# Swaps in a minibinder against a Terrisporobacter DUF1642 protein

The target is a DUF1642 domain-containing protein from Terrisporobacter.

Target sequence: MNKSDLKDGMVVTIRGGQQCILIERNLFKNNFTLNSTLFDYNEDLTHKKNKNNDIVKVFGIGKLKELWEREEVDWSKVPVGTKVKVSDDEIEWFNAYFIKKSSPITAFYVISAEGKLSDWSYCKLAEKPKEEVTFYDIDKEMHQYCYDHSEMCNRKCDTCGIKYILANYNLTRKDNK

Starting binder sequence: MDKNFQAIVRYFRRAIKESDEEMLKYLIPLIQFLIEQKKNSPDANSPEGKEQISTFYQLLEEAKKRLKEVQS

A model of the two together, with the target as the first chain:
Amino acid sequence: MNKSDLKDGMVVTIRGGQQCILIERNLFKNNFTLNSTLFDYNEDLTHKKNKNNDIVKVFGIGKLKELWEREEVDWSKVPVGTKVKVSDDEIEWFNAYFIKKSSPITAFYVISAEGKLSDWSYCKLAEKPKEEVTFYDIDKEMHQYCYDHSEMCNRKCDTCGIKYILANYNLTRKDNK
Amino acid sequence: MDKNFQAIVRYFRRAIKESDEEMLKYLIPLIQFLIEQKKNSPDANSPEGKEQISTFYQLLEEAKKRLKEVQS
């Protein structure tokens, strides 16, 4: 959901917990005081100046239906040792391994790449490895399989590295290229 | 008069006048929602709060009247 998708009468929840109604690019609180204007928002619904004003939920007219929710990590469910990226400025990010979030407000404790305990203001999950492997990754794994099993190879498809790959991967033809 | 409230009222009067049937059917429940939100606010029973609620009831009747005109 983007800023351009917002329509008058929609209700939003901001990170600070306040609900606001959108009217003519203005976000009004329930008592009709001005909270903020859409000019102060990026297209991804983050606020340019104040993270507590980030929009985290969008509802349809009169809050009848939730239309969108910002994906947020539940750190209480993240296993210790999970790969993460940490930062104090949200600009430069460092690889680390998650230990805990010590409070709802500020501190992420991690093990750095050098193996040291450190604490950081911001944390995000490391980007997942691609769900899909590349052709080169498959080719490499297949050749390693064939190399390791060369003495058992009967040169038929039933013992071939291709069959091993097909048993261990889902291959999907791309439709939209 | 509160500047933010005046802007909200101006928006609704323009929207009621300019909207088609589909949008008018949208505006009516929106105005009803705002009435309920204001009634539940801490200042609902103040003179200003009562005036704001009364104004929204007027807007609701204007929208209902306009919808009937467009449907005929």

All structures and outcomes here come from computation, and none has been measured by experiment.

1. Is S41E predicted to damage binding to the target? It isn't; predicted binding improves. The starting binder, with Ser41 in a loop, cannot be placed reliably on the target. Glu41 rests against the target's loop residues Asn30 and Asn31, perhaps because a longer polar side chain can reach these amides. This mutant becomes the running best.

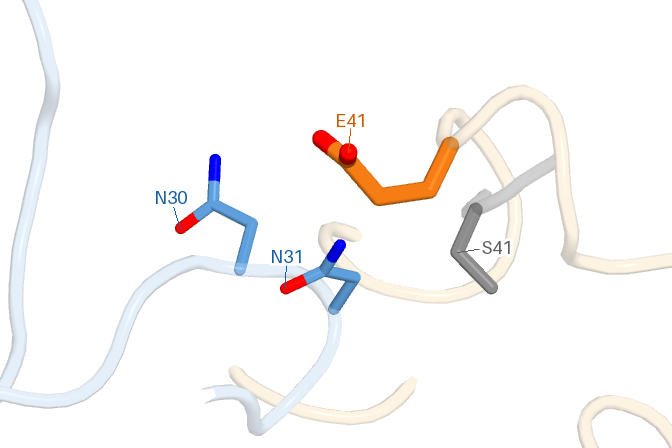
S41E beside the target's Asn30 and Asn31, with the old side chain gray, the new one orange and target residues blue. Throughout, dashed lines are the polar contacts of just the one model drawn; the text counts only contacts that most of the models share.

2. Does N4I+Y11H+E41T represent an improvement in modelled binding? No, a large regression. In the running best, Asn4 meets the target's Phe28, Tyr11 lies against its Asp8, Ile23 and Glu24, and Glu41 touches its Asn30 and Asn31. With all three replaced, the binder's position becomes uncertain, and no single swap can be blamed.

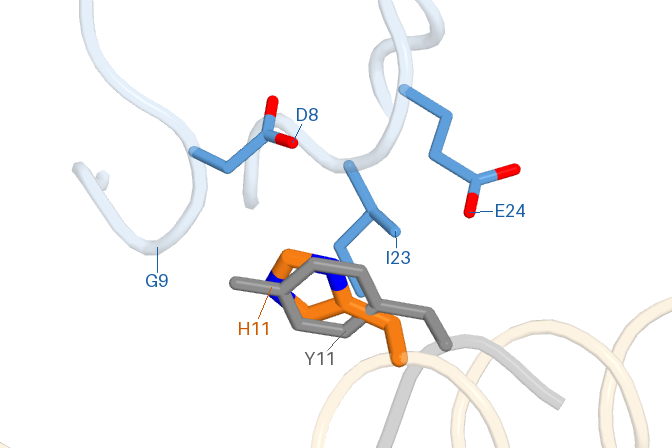
Y11H with the target's Asp8, Gly9, Ile23 and Glu24.

3. Does K38R render the binder less effective in the prediction? No, more effective. Lys38, in helix 2, touches the target's Asn31 and Phe32 and hydrogen-bonds to the backbone of that asparagine. Arg38 keeps both neighbours but loses the bond, so the contacts alone don't explain the gain. Its flat guanidinium group may fit better beside an amide and an aromatic ring. The swap is kept.

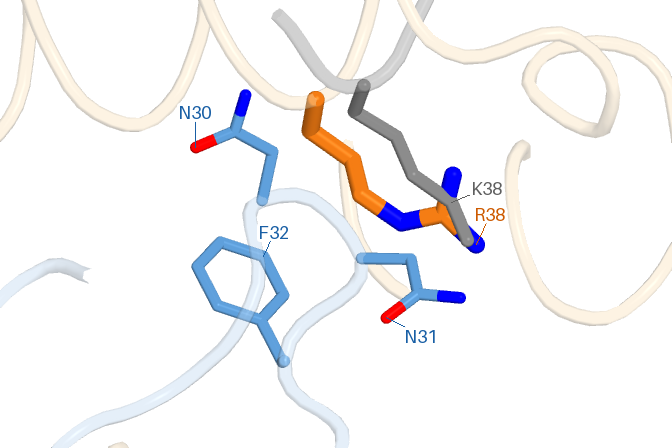
K38R with the target's Asn30, Asn31 and Phe32.

4. Is N4D+A15M+F56M expected to harm binding? It isn't; computed binding improves. In helix 1, Asn4 touches the target's Phe28, whereas Asp4 meets its Thr33 and Leu34 and hydrogen-bonds to that leucine's backbone. Position 15 has no lasting target contact either way, and Met56 in helix 3 meets the target's Phe32 as Phe56 does. A carboxylate is a good partner for a backbone NH, so Asp4 is a plausible contributor, though its effect is not isolated. All three swaps carry forward.

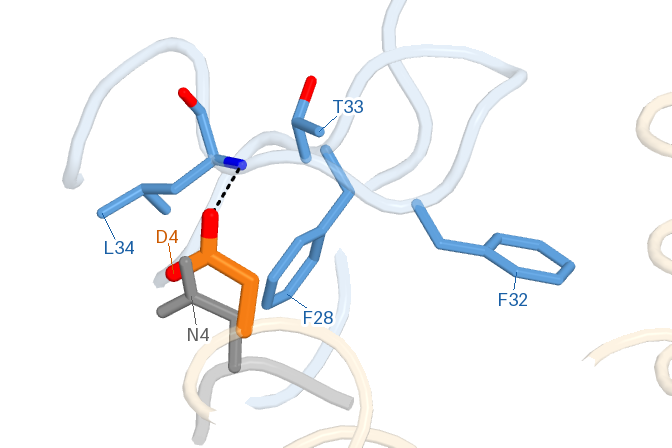
N4D with the target's Phe28, Phe32, Thr33 and Leu34.

5. Is D4Y+D43Y a predicted improvement? No, a large regression. Tyr4 leans on the target's Phe28 and Leu34, giving up Asp4's backbone hydrogen bond and its contact with the target's Thr33. In the binder's loop, Asp43 only grazes the target's Asn31, and Tyr43 finds no consistent partner. The lost bond may matter, but so may removing two negative charges. The running best stands.

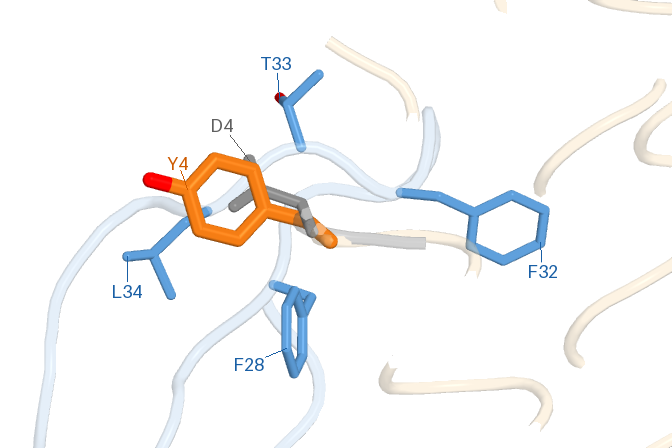
D4Y with the target's Phe28, Phe32, Thr33 and Leu34.

6. Does F5Y+R38K leave the binder less effective in the model? Yes, less effective. Tyr5 sits against the target's Phe32 just as Phe5 does, and Lys38 regains the hydrogen bond to the backbone of the target's Asn31. The decline agrees with the earlier preference for Arg38 despite that bond, although the added hydroxyl at position 5 could also contribute. Neither swap is kept.

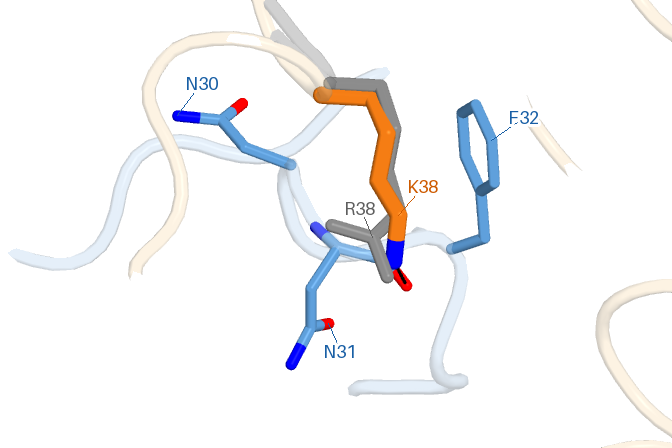
R38K with the target's Asn30, Asn31 and Phe32.

7. Does F5W+R14N+R38I damage predicted binding? It does, and severely. Before the swaps, Phe5 and Arg38 both touch the target's Phe32, and Arg14 forms a salt bridge with its Glu24. Afterwards, the model finds no dependable placement for the binder. A bulkier ring and the loss of two long, positive side chains are all possible causes, and the mutant is dropped.

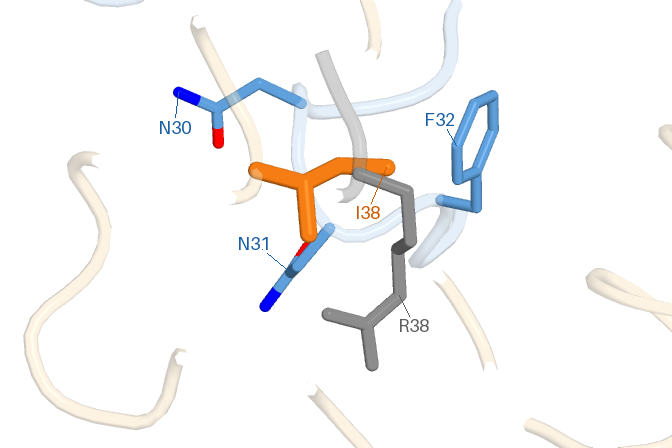
R38I with the target's Asn30, Asn31 and Phe32.

8. Does D4Q+F5L+R14W bring better computed binding? No, it is far worse. Gln4 reaches the target's Phe28, Thr33 and Leu34 but lacks Asp4's backbone hydrogen bond. Leu5 still meets the target's Phe32, while Trp14 gives up the salt bridge to its Glu24 and gains no steady contact. Losing two polar links may explain why the running best stays ahead.

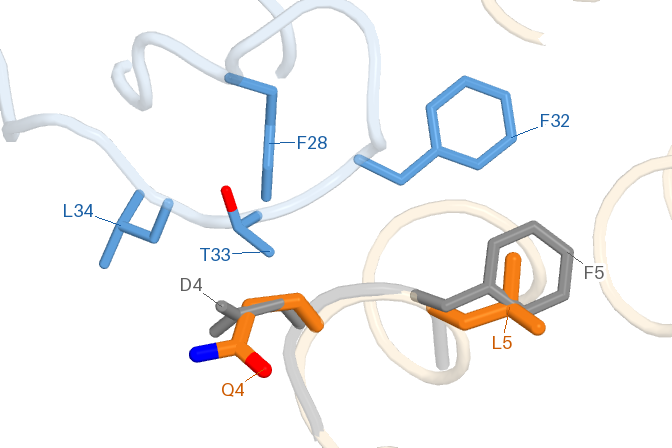
D4Q and F5L with the target's Phe28, Phe32, Thr33 and Leu34.

9. Is M56L expected to make the binder less effective? No, about equally effective. Leu56 lies against the target's Phe32 as Met56 does, and the binder's Gln37 picks up a contact with the target's Ile21. Either hydrophobic side chain seems adequate beside this ring. The running best keeps Met56.

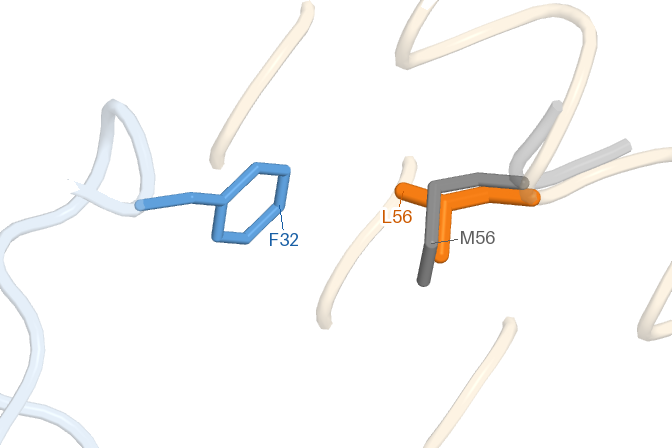
M56L beside the target's Phe32.

10. Does D4M+F5H+D43S hurt binding in the prediction? It does; binding suffers. Met4 touches the target's Phe28 and Leu34, but loses its Thr33 and the backbone hydrogen bond. His5 stays beside the target's Phe32 with a more polar ring, and Ser43, like Asp43, only brushes its Asn31. The binder's Phe12 also gains a contact with the target's Ile23. Losing Asp4's bond again accompanies a decline, though again alongside other swaps, and the mutant is set aside.

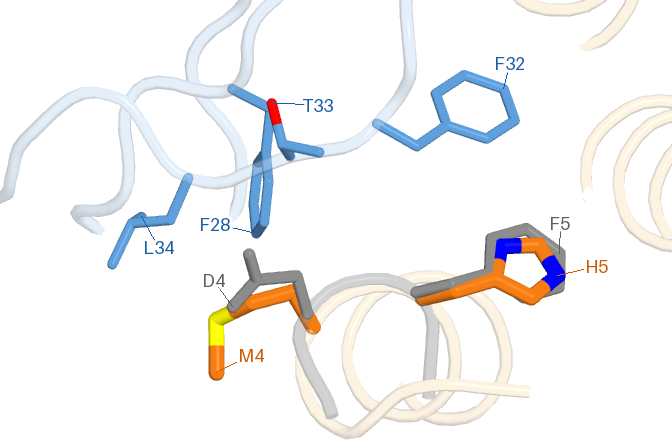
D4M and F5H with the target's Phe28, Phe32, Thr33 and Leu34.

11. Does F5Y+Y11N+Q37H improve modelled binding? No, it is a major step backward. In the running best, Phe5 meets the target's Phe32, and Tyr11 hydrogen-bonds to its Asp8 while also covering its Ile23 and Glu24. Gln37 hydrogen-bonds to the target's Gln19 and touches its Asn30. The mutant cannot be positioned with confidence and is dropped. Since Tyr5 appeared earlier in a binder that held its place, the swaps at 11 and 37 are the likelier causes.

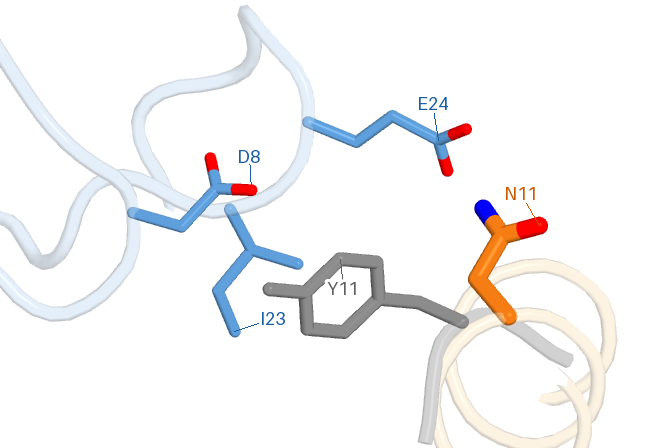
Y11N, laid onto the earlier design's pose, with the target's Asp8, Ile23 and Glu24.

12. Does A7T+P29V make the binder less effective in the computation? No, more effective. Neither Ala7 nor Pro29 has a steady target contact, but Thr7 reaches the target's Phe28 and Val29 its Leu64. Replacing proline may also make helix 2 more regular. Elsewhere, the salt bridge to the target's Glu24 passes from Arg14 to Arg10, the binder's Met23 meets the target's Ile61, and Tyr26 hydrogen-bonds to the backbone of the target's Gly9. Tyr11 loses touch with the target's Glu24, and Phe33 with its Gly62. The gain belongs to the pair, which joins the running best.

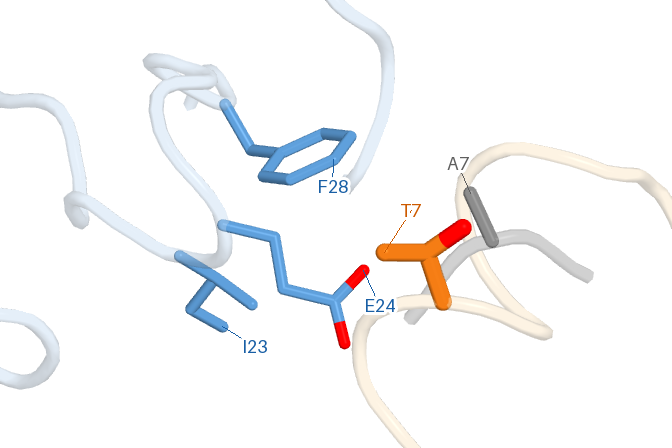
A7T with the target's Ile23, Glu24 and Phe28.

13. Is L24V predicted to damage binding? It isn't; predicted binding is stable. Neither leucine nor valine at this helix 2 position stays in contact with the target, which probably explains why the smaller side chain matters little. The binder keeps Leu24.

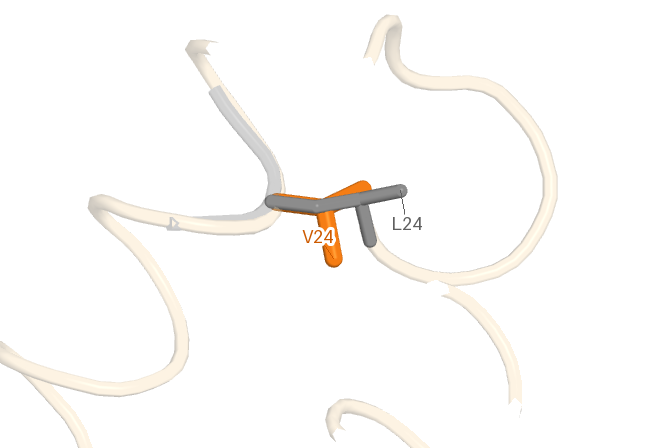
L24V, with no target residue close enough to be drawn.

14. Is T55I a computed improvement? No; it comes out neither better nor worse. Thr55 in helix 3 makes no lasting contact with the target, and neither does Ile55, so the added hydrophobic surface appears to go unused. The running best is unchanged.

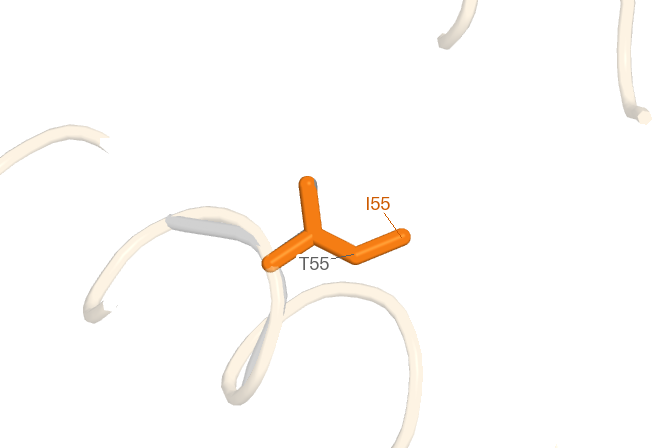
T55I, with no target residue near enough to show.

15. Does D4N+Y11V+L30W render the binder less effective in the model? Yes, much less effective. Asn4 retains only the target's Phe28, losing its Thr33, its Leu34 and the backbone hydrogen bond. Val11 keeps the target's Ile23 but trades its Asp8 for Glu24. The binder's Leu30 sits against the target's Gly9 and Ile21, and Trp30 extends further, to Ile61 and Gly62. Meanwhile, Thr7 leaves the target's Phe28, Phe33 leaves its Leu64, and Tyr26 loses the bond to its Gly9. The large ring may crowd helix 2, though the other swaps could share the blame. None is kept.

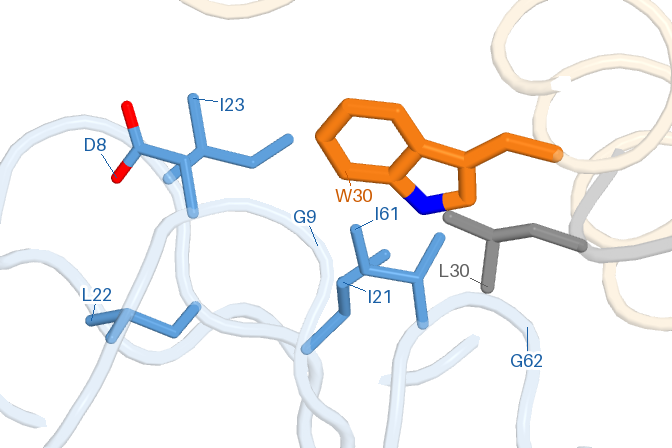
L30W with the target's Asp8, Gly9, Ile21, Leu22, Ile23, Ile61 and Gly62.

16. Is L30Y+L34F expected to damage binding? It is; predicted binding suffers greatly. Tyr30 leaves the target's Ile21, reaches its Val11, Ile61, Gly62 and Leu64, and hydrogen-bonds to its Gly9 backbone. The binder's Phe34 keeps the target's Ile21 but exchanges its Phe32 for Val11. Tyr26 loses its own bond to Gly9 and shifts from the target's Ile61 to Lys63, and Met23 also loses Ile61. New contacts from Tyr11 to the target's Gly9 and from Arg14 to its Asp8 do not compensate. The two rings may displace neighbours that fit well around the leucines, and the running best stands.

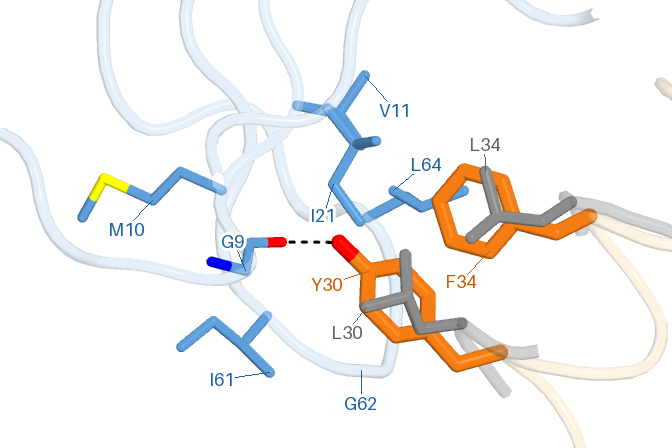
L30Y and L34F with the target's Gly9, Met10, Val11, Ile21, Ile61, Gly62 and Leu64.

The best design overall is mutant 12, carrying N4D+A7T+A15M+P29V+K38R+S41E+F56M. It is confidently placed on the target, and its predicted binding is far better than that of the starting binder.

Final binder sequence: MDKDFQTIVRYFRRMIKESDEEMLKYLIVLIQFLIEQRKNEPDANSPEGKEQISTMYQLLEEAKKRLKEVQS

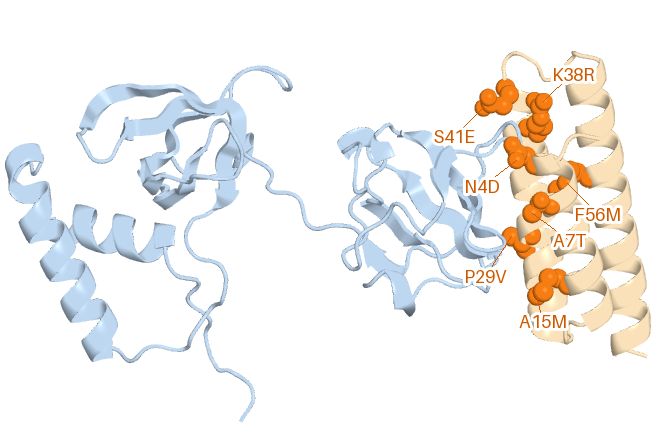
The whole final complex, with the target pale blue, the binder pale orange and side chains that differ from the start as orange spheres.

The predictions favor a binder that covers the target's hydrophobic residues and places polar groups around them. The target's Phe32 is surrounded by the binder's Phe5, Ile8, Leu34, Arg38, Gln52 and Met56, with leucine serving about as well at 56. Thr7 and Ile8 cover the target's Phe28, and Ile8 and Tyr11 its Ile23. Along helix 2, hydrophobic Met23, Tyr26, Val29, Leu30, Phe33 and Leu34 span the target's Val11, Ile21, Ile61 and Leu64.

The favored polar features are Asp4 and Tyr26 bonding to the backbone of the target's Leu34 and Gly9 respectively, an arginine paired with its Glu24, and Arg38 and Glu41 at its Asn30–Phe32 loop. Only the preferences for Glu41 over serine and Arg38 over lysine rest on single swaps.

Combined swaps suggest avoiding aromatic rings at binder positions 30 and 34, smaller side chains at 11, and replacements for Asp4 or Phe5. The conservative swaps at 24 and 55, which make no steady target contact, bring no predicted benefit.